# Side-chain changes in a nanobody against a Vibrio putative quinol monooxygenase

Target, a putative quinol monooxygenase from Vibrio: MYAVIVNFDIVPDEFDAFLPQMKANANASLQEPQCEQFDVCWNEGENTVFLYELYHSEEAFQFHLETAHFKHFNETTHHMISGKRITCFSQVHQNTRSDNS

Starting nanobody (VHH): QVQLQESGGGSVQAGGSLRLSCVASGSFTGPYLADWYRQAPGKQRELVAGITSGGSTYYGDFVKGRFTISRDNAKNTVYLQMDSLKPEDTAVYYCAALLRTLGGISDWYWGHGTQVTVSS

Modelled complex:
Amino acid sequence: MYAVIVNFDIVPDEFDAFLPQMKANANASLQEPQCEQFDVCWNEGENTVFLYELYHSEEAFQFHLETAHFKHFNETTHHMISGKRITCFSQVHQNTRSDNS
Amino acid sequence: QVQLQESGGGSVQAGGSLRLSCVASGSFTGPYLADWYRQAPGKQRELVAGITSGGSTYYGDFVKGRFTISRDNAKNTVYLQMDSLKPEDTAVYYCAALLRTLGGISDWYWGHGTQVTVSS
Repeated sequence: MYAVIVNFDIVPDEFDAFLPQMKANANASLQEPQCEQFDVCWNEGENTVFLYELYHSEEAFQFHLETAHFKHFNETTHHMISGKRITCFSQVHQNTRSDNS
Repeated sequence: QVQLQESGGGSVQAGGSLRLSCVASGSFTGPYLADWYRQAPGKQRELVAGITSGGSTYYGDFVKGRFTISRDNAKNTVYLQMDSLKPEDTAVYYCAALLRTLGGISDWYWGHGTQVTVSS
């Protein structure tokens, strides 16, 4: 497993327009065969968005970067993001509930 | 450690061209993803262009057709070719990239910026 942590700082007046675009990208990314998880997290009244992305491998993350939905996301949000930080983890102890109901 | 250094900024008249370079130094592999951002006085920073390790590119809609992002992996350099420059392109231009150090840590690095000034 390969984990990718992203923090976005969002232009204040663009937050409400950004969030649907981020959710659409997250939904499309989860359709990638090797994307295991793609969570979008935020707090109300803050202009930041946190992503937790989990891929089967580093190569799976590299595949994600070449997708049409990644390109589209960046092109539609180009004026909305004032800051970005990305950190990757090559070691993941993944815990999943076995009886998720 | 890993550092990004921009160059190629300067002053040019409207309609002119500049080529920005971003050179990564230190012990690393990548970039997996490299972006150019800009910040004009009194404005928020915005994405100009990006390029992936596979060569896919994306552009802000204000820039499409006038600027071209490219990379030379042998020189660890990302370029921004800027043609048909307008006074509104006046800004500090920053490169940013996702790089892996030889210790296996991948992180997002920012350069210090290079000034581009376009006079009418």

All structures and binding outcomes here come from a computational model assessing predicted interfaces, not from measurement. Numbering is sequential along each chain and follows no antibody scheme.

The site has a helical part, including target E58, F61, L65, E66, F70, N74 and H78, and a strand running through target K84, I86 and C88. The binder's CDR1 and CDR2 lie mostly against the helices, CDR3 pairs with the strand, and framework residues touch both. Each step changes the template, the best design so far, and is compared with it.

## Step 1: P31I+S53G

P31I+S53G appears to boost predicted binding. Binder position 31, in CDR1, has no stable target contact as either residue, and position 53, in CDR2, only grazes target E66 before and after. Binder Y32 and R100 gain packing against target E58. Losing a proline and gaining a glycine may let the loops settle differently, but neither change can be credited alone. Both enter the template.

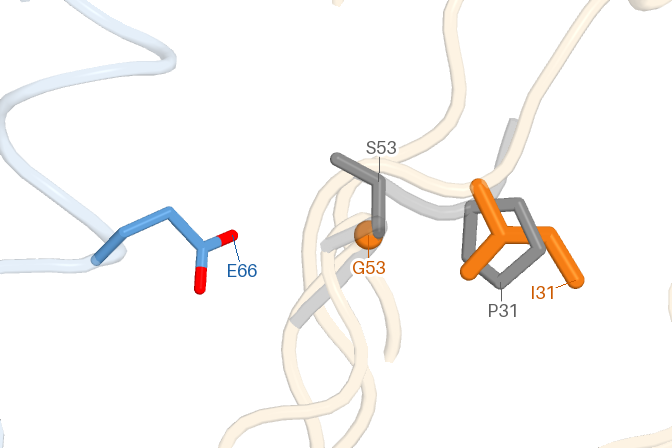
P31I and S53G near target E66, with old side chains gray, new ones orange and target residues blue. In every panel, a dashed line is a polar contact in that particular model; the discussion ignores those that don't recur across predictions.

## Step 2: W108L

Swapping in W108L is expected to leave a much weaker binder. In CDR3, W108 lies across target K84, R85 and I86 and hydrogen-bonds to the K84 backbone. Leucine keeps the backbone pairing with target I86 but loses that K84 bond and the R85 contact, and binder S106 unpairs from target C88. The broad indole and its NH donor probably help hold the loop on the strand.

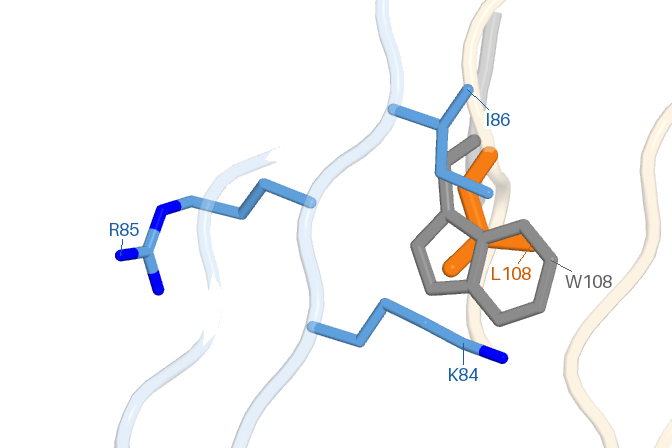
W108L beside target K84, R85 and I86.

## Step 3: L33V+S56Y

With L33V+S56Y, the modelled association deteriorates sharply. In CDR1, the shorter valine touches target L65 instead of F70. In CDR2, tyrosine gives up serine's hydrogen bond to target E66, lies against target F70 and K71, and bonds to the K71 backbone. Binder L47 and T57 lose backbone hydrogen bonds, suggesting a shifted fit that either change could cause.

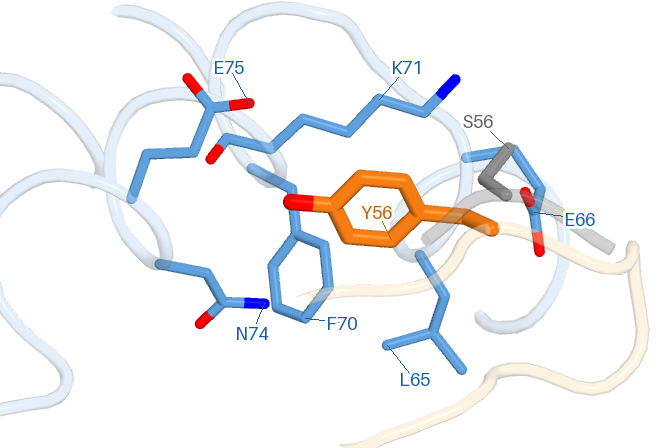
S56Y with target L65, E66, F70, K71, N74 and E75.

## Step 4: T57N+W108R

Swapped into the template, T57N+W108R severely impairs predicted binding, and no reliable pose emerges. Binder T57, in CDR2, had a backbone hydrogen bond to target K71. Arginine at 108 would replace the indole with a positive charge near target K84 and R85. That is a plausible cause given step 2, though T57N may contribute.

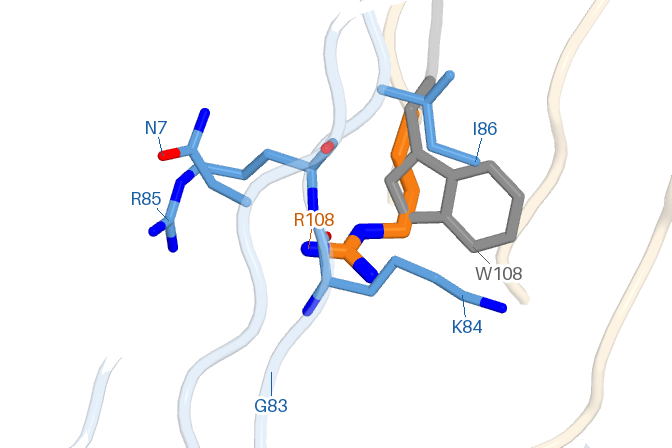
W108R laid onto the earlier design's pose, with target N7, G83, K84, R85 and I86.

## Step 5: S106G

With S106G, predicted binding goes up. This CDR3 position keeps its backbone pairing with target C88 while losing serine's packing there. Binder Y32 gains contacts with target Y2 and F61, and framework Y37 hydrogen-bonds to target K84. Removing the side chain may let the loop sit more comfortably against the strand. The template becomes P31I+S53G+S106G.

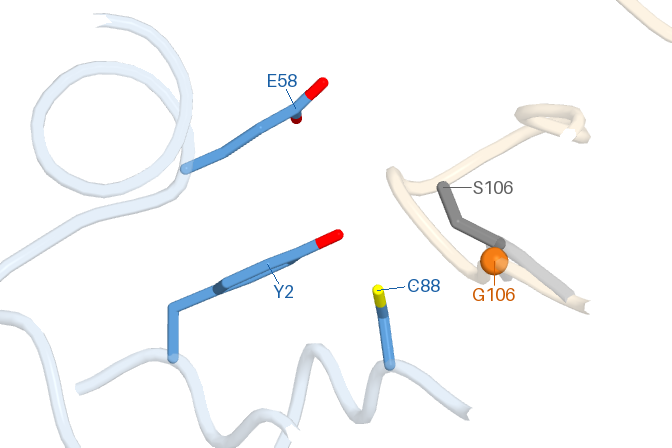
S106G with target Y2, E58 and C88.

## Step 6: D107T

D107T appears neutral in the model. In CDR3, aspartate only brushes target I86 and T87, and threonine brushes I86 alone. The negative charge seems to add little at so light a contact. The template keeps D107.

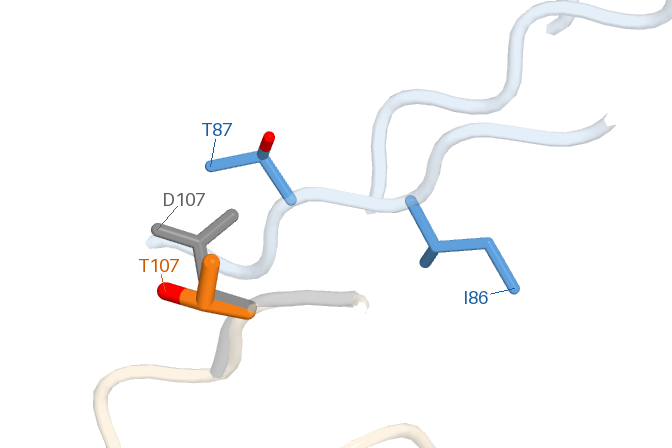
D107T near target I86 and T87.

## Step 7: Y32L

Swapping in Y32L should leave an about equally good binder, by prediction. In CDR1, tyrosine hydrogen-bonds to target Y2 and E58 and rests against E58, F61 and Q62; leucine keeps only the Q62 contact. The contacts do not explain this tolerance, which also cautions against crediting Y32 for step 5. Y32 stays.

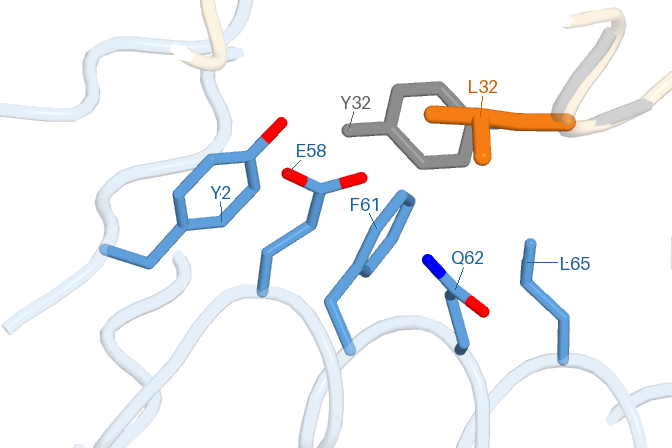
Y32L with target Y2, E58, F61, Q62 and L65.

## Step 8: Y58W

With Y58W, the computed association deteriorates. Both rings at this CDR2 position contact target F70, N74 and E75. Elsewhere, binder L33 loses target F70, Y37 loses its bond to target K84, and L47 its backbone bond to target H78. The larger ring may push neighbouring parts of the interface apart.

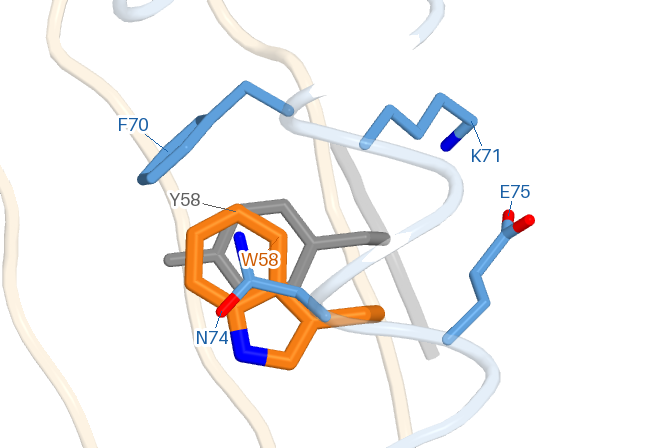
Y58W against target F70, K71, N74 and E75.

## Step 9: G106I

Placed in the template, G106I greatly impairs predicted binding. Isoleucine keeps the backbone pairing with target C88 and adds packing against target Y2 and C88. However, binder G103 loses its bond to target S90, and Y32 loses target Y2 and F61. A branched side chain seems to crowd this spot, whatever contacts it adds.

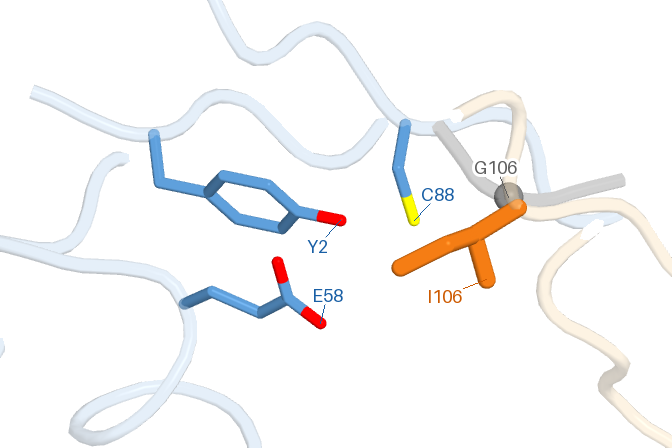
G106I with target Y2, E58 and C88.

## Step 10: S56T

With S56T, predicted binding stays put. Threonine preserves this CDR2 position's hydrogen bond to target E66 and adds contact with target K71, while binder R45 gains a bond to the target S82 backbone. The extra methyl fits without evident benefit, and S56 stays.

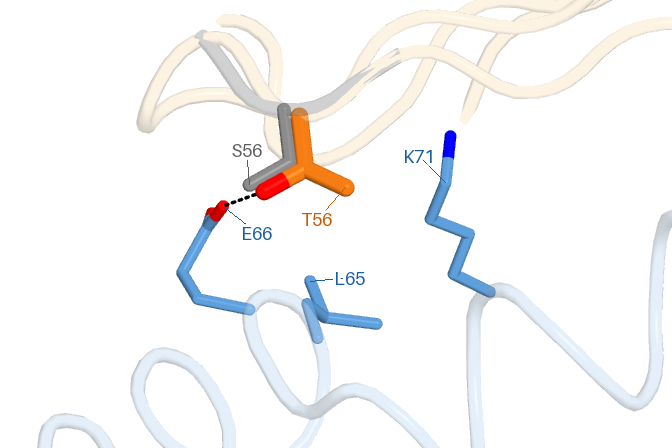
S56T with target L65, E66 and K71.

## Step 11: S56V

S56V appears to be neutral for computed binding. Valine has no hydroxyl to offer target E66 and instead nestles against target E66 and K71. The hydrogen bond therefore seems dispensable, or replaceable by packing from a small side chain. The template is unchanged.

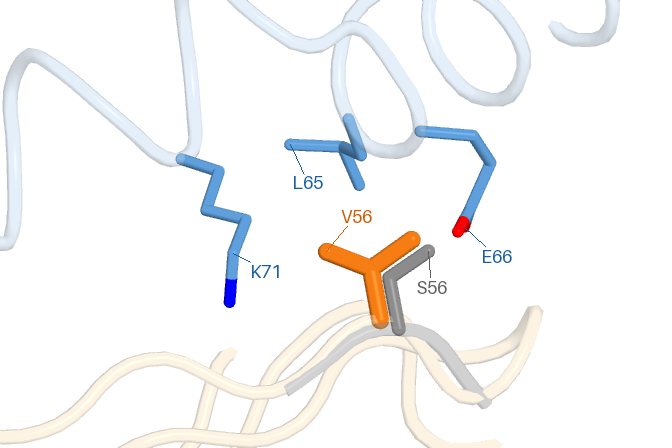
S56V with target L65, E66 and K71.

## Step 12: L98I+I105L

Swapping in L98I+I105L is predicted to leave a far weaker binder, with no dependable pose. In the template's CDR3, L98 contacts target F61, I86 and C88, while I105 only skims target C88 and S90. Moving the branch point at 98 could spoil a snug hydrophobic fit, but the two changes are not separated.

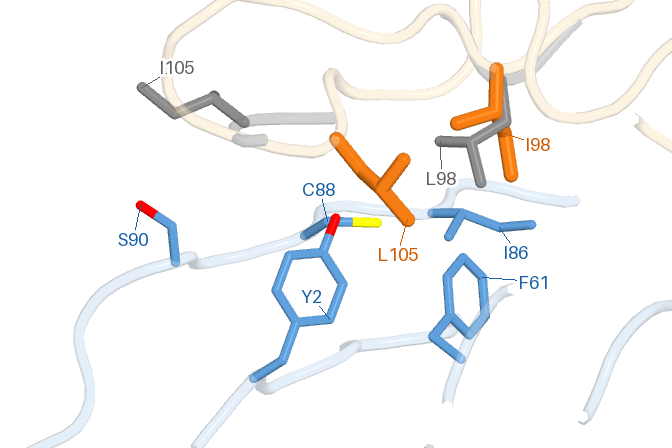
L98I and I105L laid onto the earlier design's pose, with target Y2, F61, I86, C88 and S90.

## Step 13: G53L+G54S

With G53L+G54S, the modelled association weakens. In CDR2, leucine only grazes target Q62 and E66, and the bond from position 54 to E66 passes from glycine's backbone to serine's side chain. Binder T57 loses its bond to target K71, and Y32 loses target Y2 and F61. Replacing both glycines may restrict the loop's shape, with neither singled out.

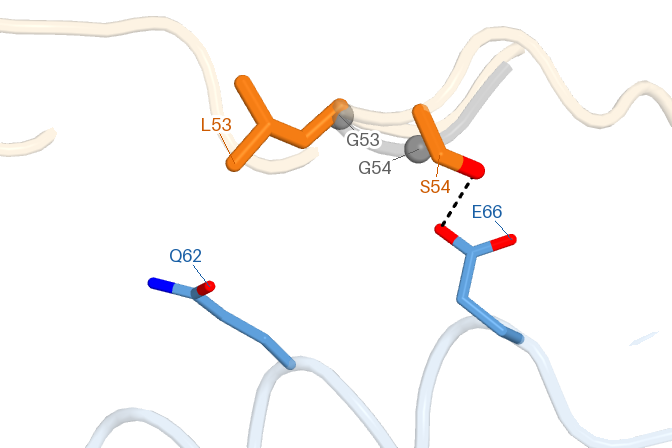
G53L and G54S near target Q62 and E66.

## Step 14: G106W

Swapped into the template, G106W badly impairs predicted binding. The model finds no convincing pose, so new contacts cannot be read. Alongside serine and isoleucine, this suggests that the backbone pairing with target C88 leaves very little room for a side chain.

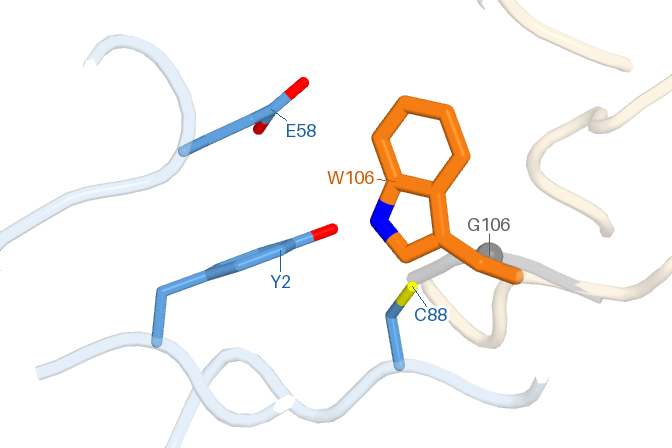
G106W with target Y2, E58 and C88.

## Step 15: D35W

With D35W, predicted binding goes down steeply. In CDR1, aspartate forms a salt bridge with target K84; tryptophan merely rests against target N74 and K84. Binder Y37 and W110 also lose their bonds to K84, and L47 its backbone bond to target H78. Lost charge pairing and added bulk probably both disturb this polar cluster.

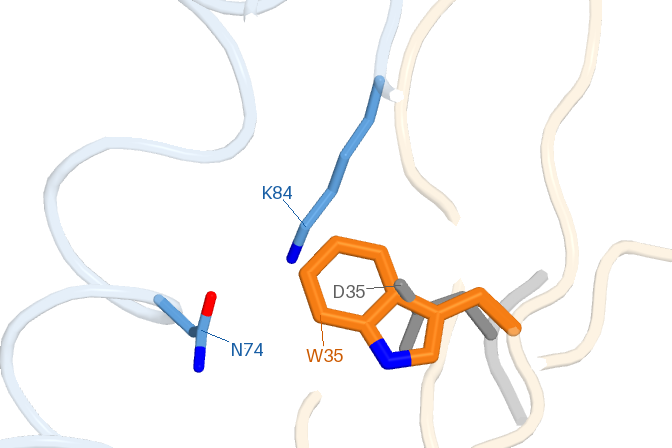
D35W beside target N74 and K84.

## Step 16: Y58M

Y58M appears to compromise modelled binding heavily. Methionine retains only target N74 from tyrosine's patch, losing F70 and E75. Binder Y37, L47 and T52 also lose contacts. With step 8, this suggests that the patch suits a flat ring of tyrosine's size, and tolerates a larger ring better than a flexible chain.

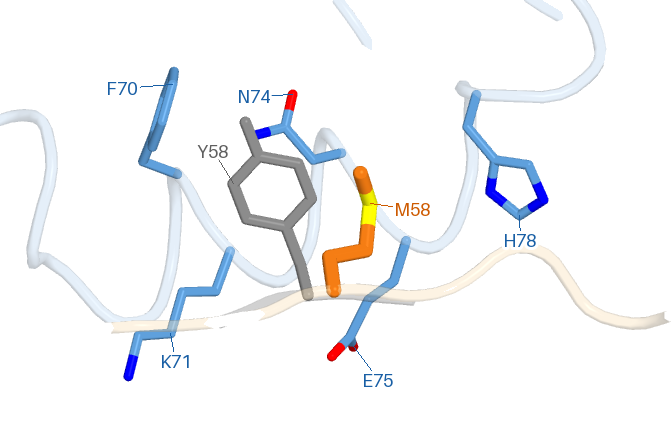
Y58M with target F70, K71, N74, E75 and H78.

## Step 17: Y32G+G54K

Swapping in Y32G+G54K is expected to leave a much weaker binder. Glycine at 32 has no lasting target contact. Lysine at 54 replaces the backbone bond to target E66 with packing and forms no salt bridge, despite the opposite charges. Binder L33, Y37 and T57 lose contacts too. Leucine was tolerated at 32, but glycine need not be, so either change could be responsible.

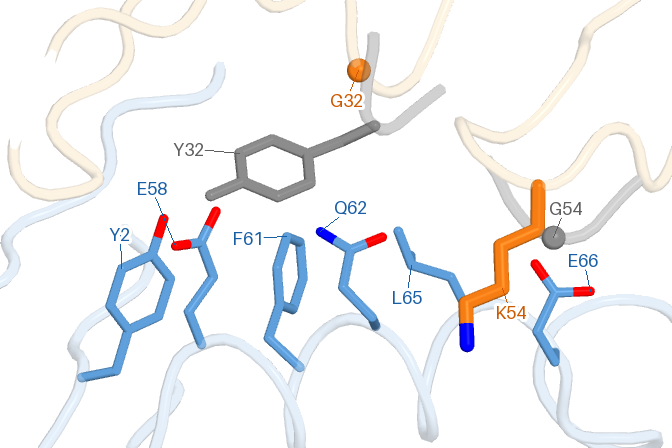
Y32G and G54K with target Y2, E58, F61, Q62, L65 and E66.

## Step 18: G55D

With G55D, the predicted association seems to hold. This CDR2 position hardly reaches target E66 as either residue, and binder T52 gains packing against E66. The new charge probably points into solvent. The template keeps G55.

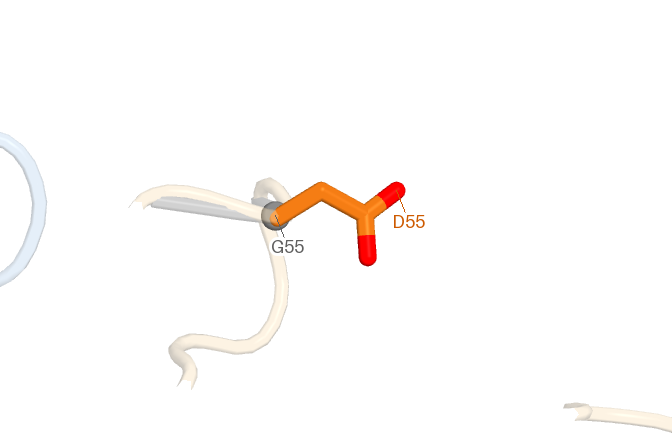
G55D, with no target residue close enough to be drawn.

## Step 19: T52R

Placed in the template, T52R strongly impairs computed binding. In CDR2, threonine touches target L65 and hydrogen-bonds to target E66. Arginine loses both and reaches target F70, while binder L33 shifts from F70 to L65 and T57 loses its bond to target K71. The long side chain seems to displace its neighbours instead of pairing with the glutamate.

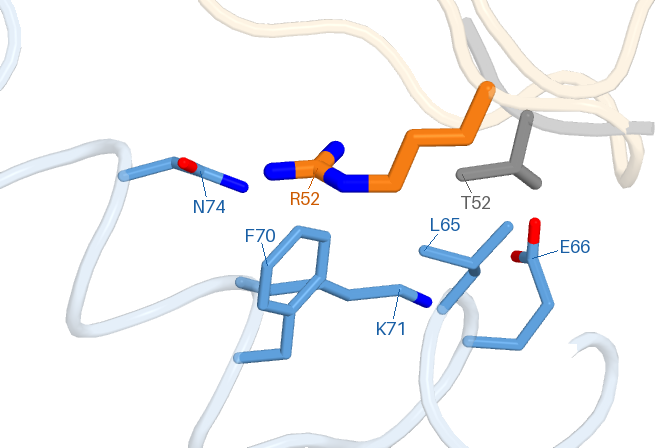
T52R with target L65, E66, F70, K71 and N74.

## The resulting design

The best design overall carries P31I+S53G+S106G. It is predicted to bind far better than the start, with a confidently modelled interface.

Final sequence: QVQLQESGGGSVQAGGSLRLSCVASGSFTGIYLADWYRQAPGKQRELVAGITGGGSTYYGDFVKGRFTISRDNAKNTVYLQMDSLKPEDTAVYYCAALLRTLGGIGDWYWGHGTQVTVSS

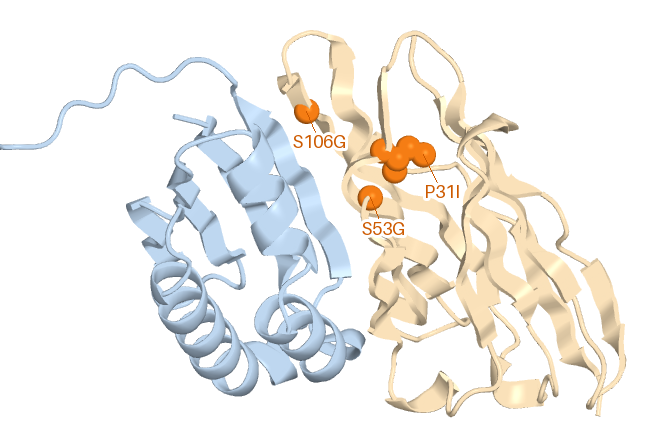
The whole final complex, with the target pale blue, the binder pale orange and side chains that differ from the start as orange spheres.

## What this target wants

Along the target strand, the predictions favor backbone pairing with I86 and C88, with glycine at binder 106 and tryptophan at 108 spanning target K84 to I86. They also favor binder D35 as the acidic partner of target K84, supported by Y37 and W110.

On the helices, they favor tyrosine at binder 58 against target F70, N74 and E75, and a compact polar residue such as threonine at 52 beside target L65 and E66. Binder L33, L98 and the glycines at 53 and 54 look worth keeping, though the evidence comes only from paired changes, as it does for I31. Binder positions 55 and 107 accept the substitutions tried, 32 accepts leucine, and 56 accepts small side chains with or without a hydroxyl.

The predictions disfavor bulk at binder 35 and 106, loss of the ring at 58 or 108, and long basic side chains near target E66. Added contacts bring no reliable predicted gain, especially when they come at the cost of hydrogen bonds nearby.